Biochemist: The target is a bacterial rubrerythrin diiron-binding domain-containing protein.

Target sequence: MEKGGFSVREVVEQAVRTEKLGYDFYSSMAERFKDRVELRDLFETLAKKEQIHEERFKKLEESVSDEEPEGWEDVSEYMRAFVESGLFLGTDKALSRMKEIQSVQDAVEFALAFEKETLLYFLGLKKAVADMEKGIVDAIIDEEQSHIAWLNRFKDRFLK

Starting minibinder: MITDEEAFEILRELEKQGDLDGMEEFLEKYLKINSDEDASVEYIIFKFMLLNVRFKKRYEERRR

Modelled complex:
Amino acid sequence: MEKGGFSVREVVEQAVRTEKLGYDFYSSMAERFKDRVELRDLFETLAKKEQIHEERFKKLEESVSDEEPEGWEDVSEYMRAFVESGLFLGTDKALSRMKEIQSVQDAVEFALAFEKETLLYFLGLKKAVADMEKGIVDAIIDEEQSHIAWLNRFKDRFLK
Amino acid sequence: MITDEEAFEILRELEKQGDLDGMEEFLEKYLKINSDEDASVEYIIFKFMLLNVRFKKRYEERRR
């Protein structure tokens, strides 16, 4: 019987696909709010950054070893639990978020939830890659933290 | 044609049953029927759900 869990490559591939959908989300928001220049510019900028992250993860996917790192069992179980309980992507949470995406406030709150959830995923993914590749993942994690801060300041400025 | 809320309730019931194959099939059909590529956030959320269901299925298949 094969060991349960994900391969390192599968964890990175999920990140690639998630960033692609993040690009689609932010592009959709930029179009939806195109008449509100500050919102359009915010979402266009985030879309571009998600596209850059997708390309970085694609390069990472090409270079990751199939050899499981030390402690992979715990990382693999974390990734499974994350996917099963996903704050953003869990079935119960998806309905709530759909009802919330009717206004600028809804869009910003969804973006915050998306950025926070992907940040948690990338922290787990960092443990899956070789030491020489952790710097790439760290750079993306730092950018996701900046997105969260930027979105939160935007929320405070425009949604009070 | 069913609403997004009705589709969600169907998916919730399938998830409760642990029916990942049923969820994938339903999501694929629902997204295909609405494939005029609505850029709506609601439609994109269903795409995220499909991505997640497929990821879960790959894990379960490796266990078998």

Structural biologist: All structures and binding effects here are computed, not measured.

Biochemist: Is the mutant p.Glu15Thr + p.Phe55Ser + p.Arg62Glu an improvement over the start?

Structural biologist: The binder's Glu15 is in helix 1, and Phe55 and Arg62 are in helix 3. The starting binder has no reliable placement, so their contacts are unknown. The prediction is a step backward, with no structural explanation available.

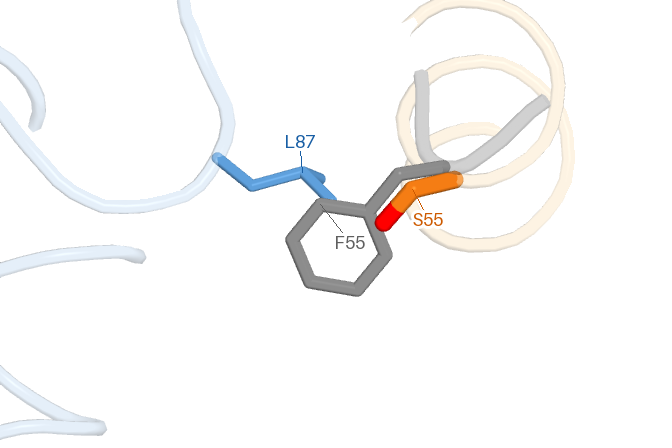
The p.Phe55Ser site near target Leu87, with the old binder overlaid on the new pose (old side chain gray, new orange, target blue). Here and below, any dashes link polar atoms that lie close in one sampled model; the text goes by what most predictions agree on, which may be fewer bonds.

Biochemist: Should p.Leu51Tyr go into affinity maturation?

Structural biologist: Binder Leu51 lies in helix 3, its partners also unknown. No, the mutation is predicted to undermine binding. The placement stays too uncertain to say why.

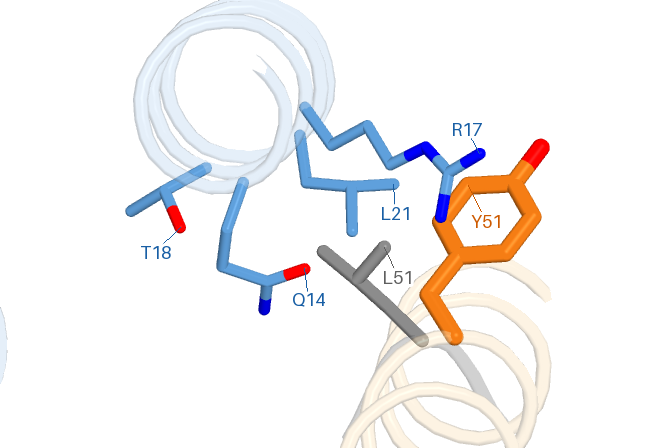
The p.Leu51Tyr site with target Gln14, Arg17, Thr18 and Leu21.

Biochemist: Is p.Arg12Asp harmful or helpful to the complex?

Structural biologist: Binder Arg12, in helix 1, has no assignable contacts. The mutation is predicted to help, and this becomes the working design. Asp12 makes no consistent contact, so the gain has no direct explanation.

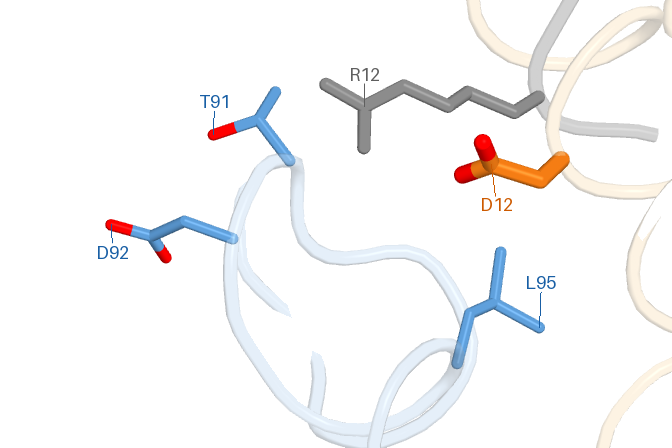
The p.Arg12Asp site with target Thr91, Asp92 and Leu95.

Biochemist: Would p.Glu15Tyr disrupt binding?

Structural biologist: Binder Glu15 now grazes target Leu89 and Gly90. No, predicted binding is enhanced, and the mutation is kept. The tyrosine rests against target Leu89 and Thr91 and hydrogen-bonds to the Glu84 backbone. Its ring probably covers this partly nonpolar loop better than a carboxylate can.

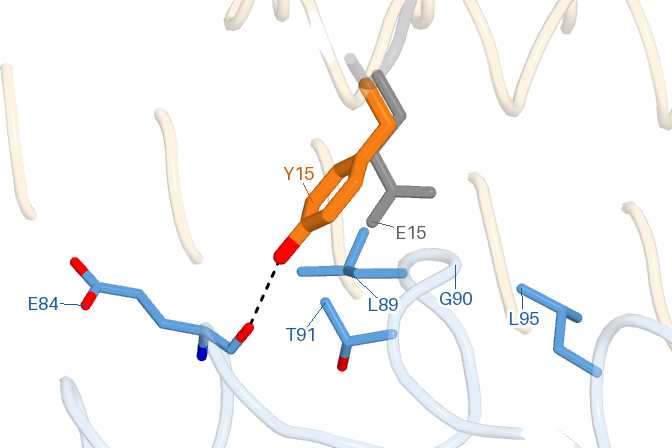
The p.Glu15Tyr site with target Glu84, Leu89, Gly90 and Thr91.

Biochemist: What's the effect of p.Val41Pro?

Structural biologist: Binder Val41, early in helix 3, touches target Phe25, Met29 and Arg32, and its backbone hydrogen-bonds to Ser28. The predicted effect is positive, so it joins the working design. Proline contacts those residues plus target Met98, and binder Ile45 reaches target Phe25, although some hydrogen bonds disappear. Proline often suits a helix's first turn and may steady this one.

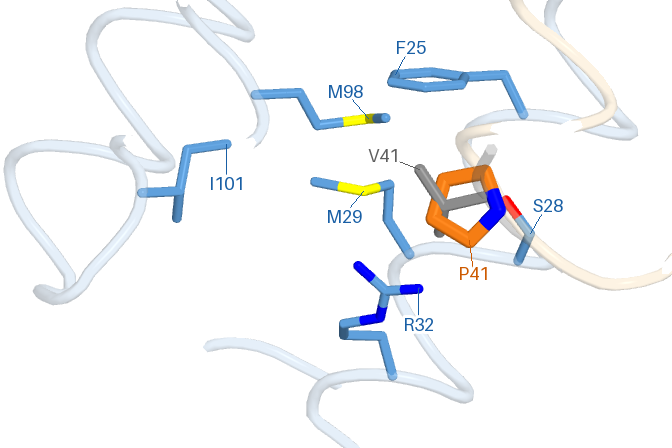
The p.Val41Pro site with target Phe25, Ser28, Met29, Arg32 and Met98.

Biochemist: How does p.Glu42Arg affect recognition of the target?

Structural biologist: Binder Glu42, in helix 3, forms a salt bridge with target Arg32 and lies against Leu95 and Met98. Predicted recognition suffers badly. The arginine only brushes target Lys99 and Glu100, and binder Ile45 loses target Phe25. Replacing the bridge with a like charge is the likely cause.

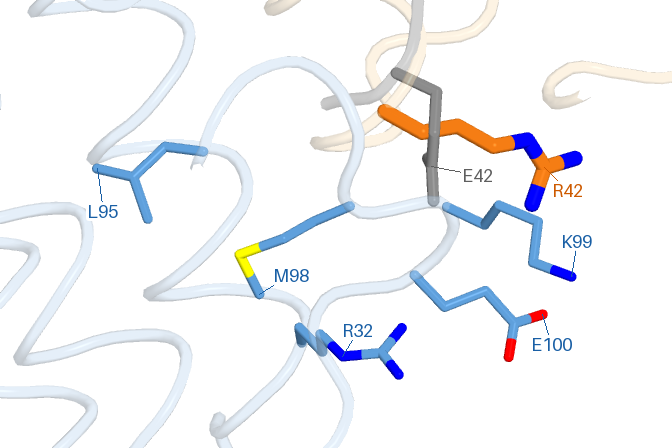
The p.Glu42Arg site with target Arg32, Met98, Lys99 and Glu100.

Biochemist: Does p.Phe8Trp + p.Lys47Phe + p.Tyr59Met improve on the working design?

Structural biologist: Binder Phe8, in helix 1, touches target Thr91, Asp92 and Leu95. In binder helix 3, Lys47 meets target Leu21, while Tyr59 contacts target Gly5, Phe6 and Arg80 and hydrogen-bonds to Glu77. The prediction is a large step backward. The mutant cannot be placed reliably, and no single mutation can be blamed.

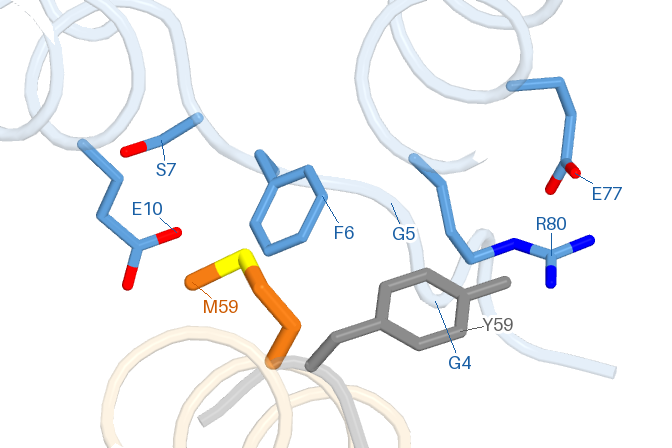
The p.Tyr59Met site, overlaid on the earlier pose, with target Gly5, Phe6, Glu77 and Arg80.

Biochemist: Should p.Phe8Ala go into affinity maturation?

Structural biologist: It removes the ring lying against target Thr91, Asp92 and Leu95. It's optional: predicted binding is unaffected, and the working design stays. Alanine touches target Ala94 and Leu95, while binder Glu5, Glu9 and Asp12 gain contacts nearby, perhaps offsetting the lost ring.

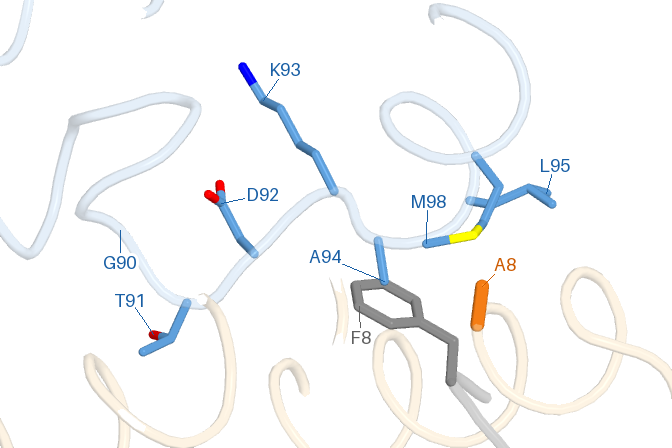
The p.Phe8Ala site with target Thr91, Asp92, Ala94 and Leu95.

Biochemist: Does p.Lys56Arg help or harm the complex?

Structural biologist: Binder Lys56, in helix 3, forms a salt bridge with target Glu84, close to the like-charged Arg80. Neither: the prediction is roughly neutral, so lysine stays. Arginine adds packing against target Arg80 but keeps both the attraction and the repulsion, probably preserving the balance.

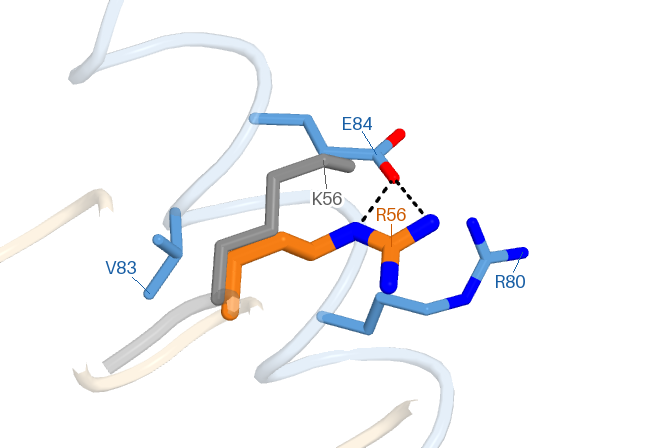
The p.Lys56Arg site with target Arg80, Val83 and Glu84.

Biochemist: Would p.Tyr15Arg + p.Glu42Trp + p.Tyr59Trp disrupt binding?

Structural biologist: In the current model, binder Tyr15 only skims target Glu84, Glu42 pairs with target Arg32, and Tyr59 hydrogen-bonds to target Glu77. Yes, predicted binding is disrupted. Arg15 meets target Leu89, Trp42 meets target Met98 and Lys99, and Trp59 stays against target Phe6. Losing the salt bridge and hydrogen bond may contribute, but the effects cannot be separated.

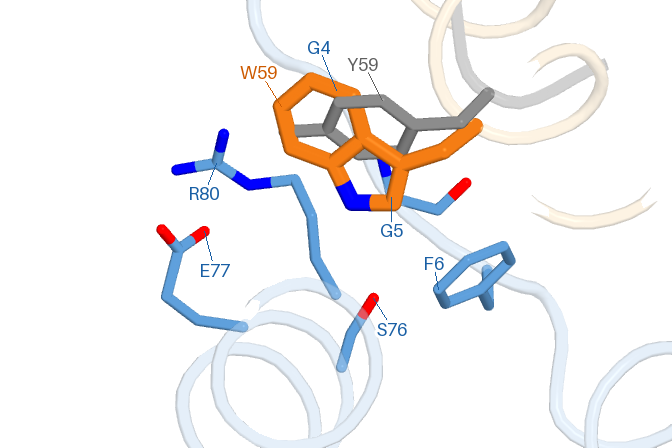
The p.Tyr59Trp site with target Gly4, Gly5, Phe6, Glu77 and Arg80.

Biochemist: Briefly, what's the effect of p.Phe8Ala + p.Met49Ile + p.Arg58Ile?

Structural biologist: Binder Phe8 still touches target Thr91, Asp92 and Leu95. In binder helix 3, Met49 grazes the target loop from Phe88 to Thr91, and Arg58 pairs with target Glu13 near Arg17. The predicted effect is positive, and all three are kept. Ala8 contacts target Ala94 and Leu95, Ile49 target Ala94, and Ile58 target Phe6 and Glu10. Binder Asp12 also hydrogen-bonds to the target's Ala94 backbone. Snugger nonpolar packing may explain the gain. Since p.Phe8Ala alone is neutral, it probably requires at least one isoleucine.

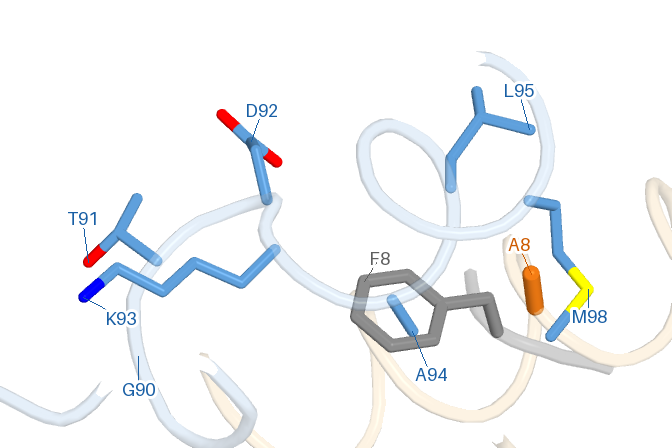
The p.Phe8Ala site with target Asp92, Lys93, Ala94 and Leu95.

Biochemist: What happens to recognition with p.Ile45Tyr + p.Phe48Met + p.Leu51Ser?

Structural biologist: In binder helix 3, Ile45 touches target Phe25, Arg97, Met98, Ile101 and Phe110. Phe48 sits among target Thr18, Leu21, Phe25, Phe88 and Phe114, and Leu51 against target Gln14, Arg17 and Leu21. Predicted recognition is essentially the same, so none is kept. Tyr45 hydrogen-bonds to the target's Leu89 backbone, Ser51 bonds to target Gln14, and Met48 retains much of the hydrophobic contact. The new bonds may offset lost packing.

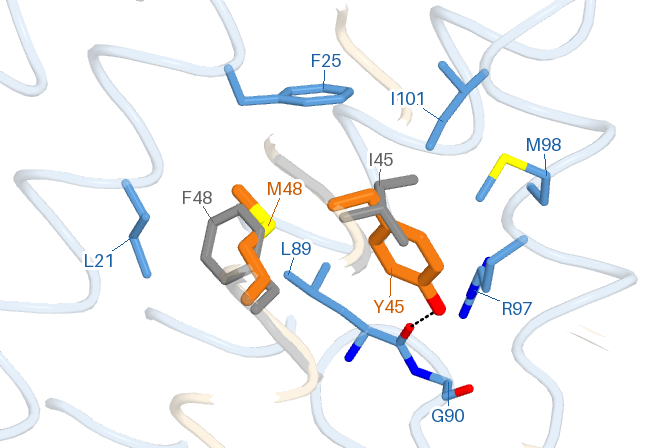
The p.Ile45Tyr + p.Phe48Met sites with target Leu21, Phe25, Leu89 and Met98.

Biochemist: Is p.Ala39Asn + p.Phe48Met + p.Ile58Lys an improvement?

Structural biologist: Binder Ala39, in a loop, brushes target Ser28. Phe48 fills its hydrophobic pocket, and Ile58 touches target Phe6 and Glu10. No, it's predicted to be on par and isn't adopted. Asn39 stays peripheral, Met48 occupies the pocket, and Lys58 keeps only target Glu10, whose opposite charge may compensate.

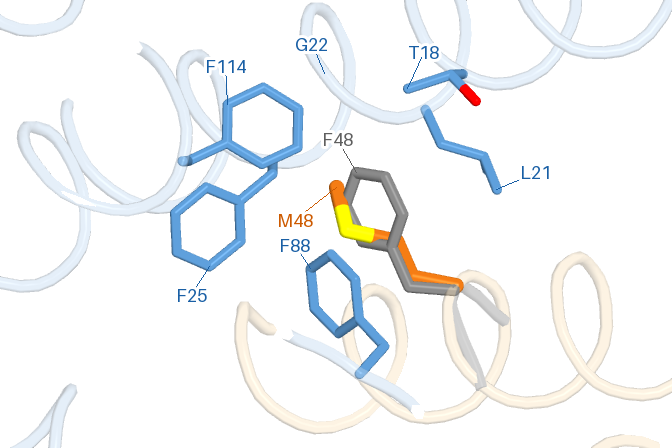
The p.Phe48Met site with target Thr18, Leu21, Phe25, Phe88 and Phe114.

Biochemist: Should p.Glu5Ile + p.Lys47Ile + p.Ile58Arg go forward?

Structural biologist: Binder Glu5, in helix 1, touches target Leu95, Lys47 target Leu21, and Ile58 target Phe6 and Glu10. No, the combination is predicted to undermine binding severely. No dependable placement remains, so contacts cannot identify the cause.

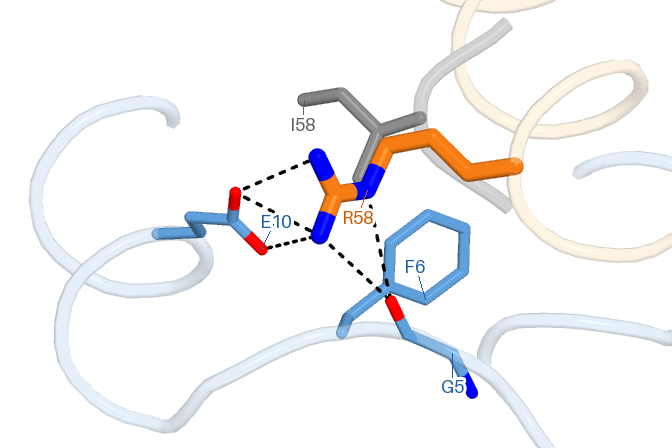
The p.Ile58Arg site with target Gly5, Phe6 and Glu10.

Biochemist: Is p.Leu11Arg + p.Glu42Asn + p.Tyr59Val helpful or harmful?

Structural biologist: Binder Leu11, in helix 1, skims target Ala94. Glu42 bonds with target Arg32 and Gln102, and Tyr59 now hydrogen-bonds to target Arg80. It's predicted to be very harmful. Arg11 and Asn42 hardly reach the target, Val59 packs without a hydrogen bond, and binder Ala8 loses its contacts. The missing salt bridge is a plausible contributor, though it isn't isolated here.

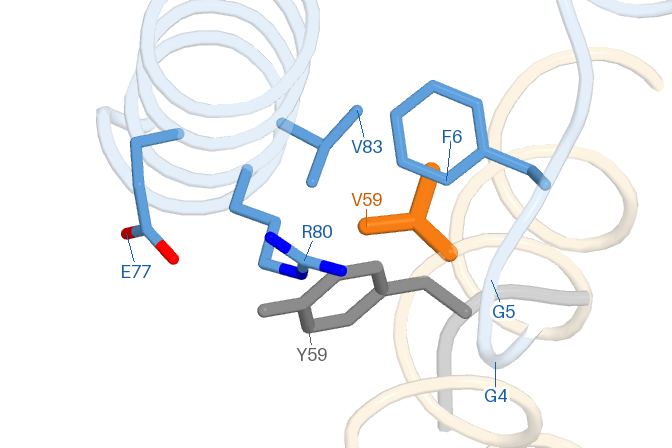
The p.Tyr59Val site with target Phe6, Arg80 and Val83.

Biochemist: Would p.Phe48Met alone disrupt binding?

Structural biologist: The binder's ring touches target Thr18, Leu21, Phe25, Phe88 and Phe114. No, modelled binding looks undisturbed, and phenylalanine stays. Methionine keeps all but target Thr18, suggesting that a large nonpolar side chain suffices.

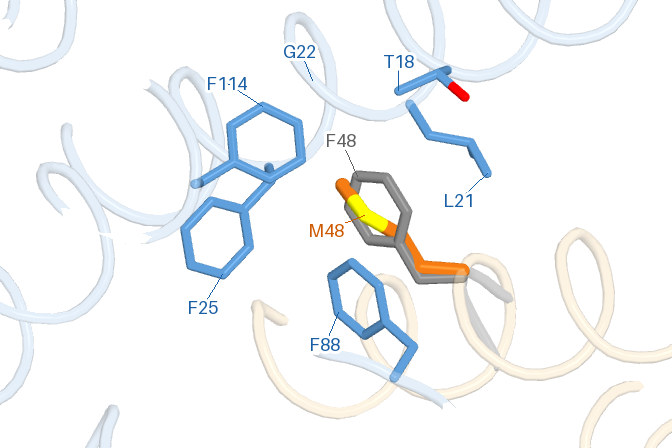
The p.Phe48Met site with target Leu21, Phe25, Phe88 and Phe114.

Biochemist: What does p.Tyr30Phe do to binding?

Structural biologist: Binder Tyr30, in helix 2, has no lasting target contact. The prediction is neutral, so it isn't kept. Phenylalanine makes none either, so the hydroxyl probably matters little to the interface.

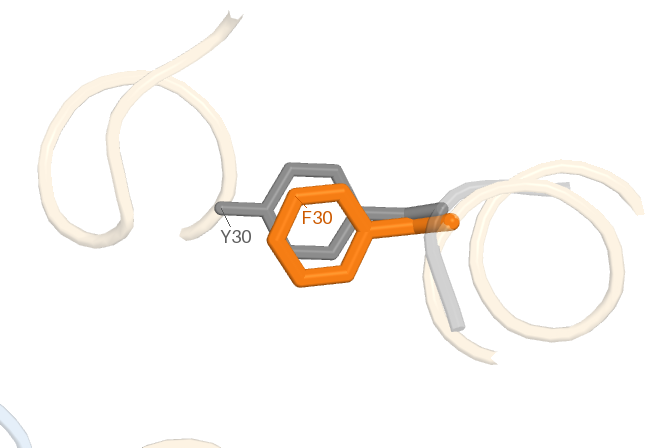
The p.Tyr30Phe site, with no target residue close enough to draw.

Biochemist: How does p.Phe48Asn affect recognition?

Structural biologist: It replaces the same ring, lodged among target Leu21, Phe25, Phe88 and Phe114. Predicted recognition suffers greatly. Asparagine retains only target Leu21, and binder helix 1 loses contacts with target Ala94 and Leu95. Unlike methionine, it is probably too short and polar for this pocket.

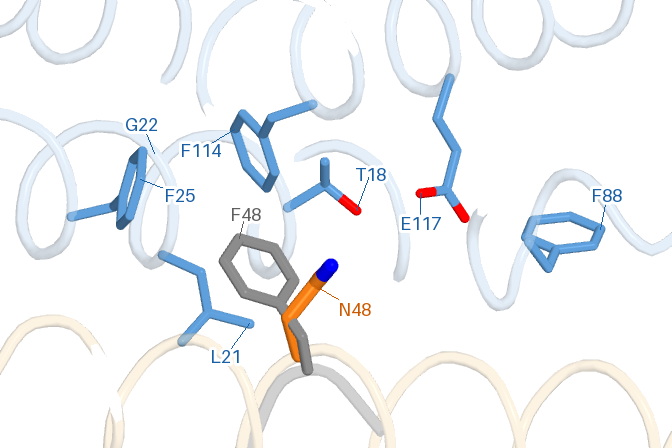
The p.Phe48Asn site with target Leu21, Phe25, Phe88 and Phe114.

Biochemist: Which design is best overall?

Structural biologist: The one carrying p.Phe8Ala + p.Arg12Asp + p.Glu15Tyr + p.Val41Pro + p.Met49Ile + p.Arg58Ile. It is predicted to bind far better than the start, with a confidently modelled interface.

Final sequence: MITDEEAAEILDELYKQGDLDGMEEFLEKYLKINSDEDASPEYIIFKFILLNVRFKKIYEERRR

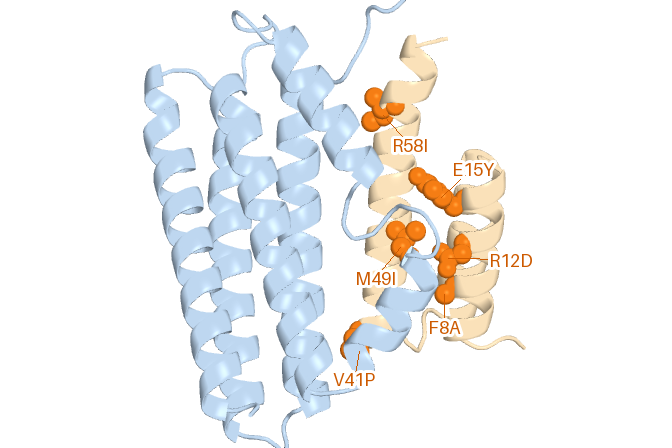
The final complex, with the target pale blue, the binder pale orange and side chains that differ from the start as orange spheres.

Biochemist: So what does this target want from a binder?

Structural biologist: The predictions favor a largely hydrophobic face on binder helix 3. Position 48 calls for a large nonpolar residue, phenylalanine or methionine, with Pro41 and Ile45 against target Phe25. Binder Ile49 and Ile58 extend that face, though they are supported only in combination. At its ends, the models favor Glu42 paired with target Arg32, and Tyr59 against target Phe6 and Arg80. On binder helix 1, Asp12 hydrogen-bonds to the target backbone from Lys93 to Leu95, Tyr15 covers the target's Leu89 loop, and alanine suffices at position 8.

The predictions argue against a small polar residue at binder position 48, a positive charge at 42 and, at least in the starting design, tyrosine at 51. Replacing binder Lys47 or Tyr59 also looks risky, although that evidence comes only from combined mutations.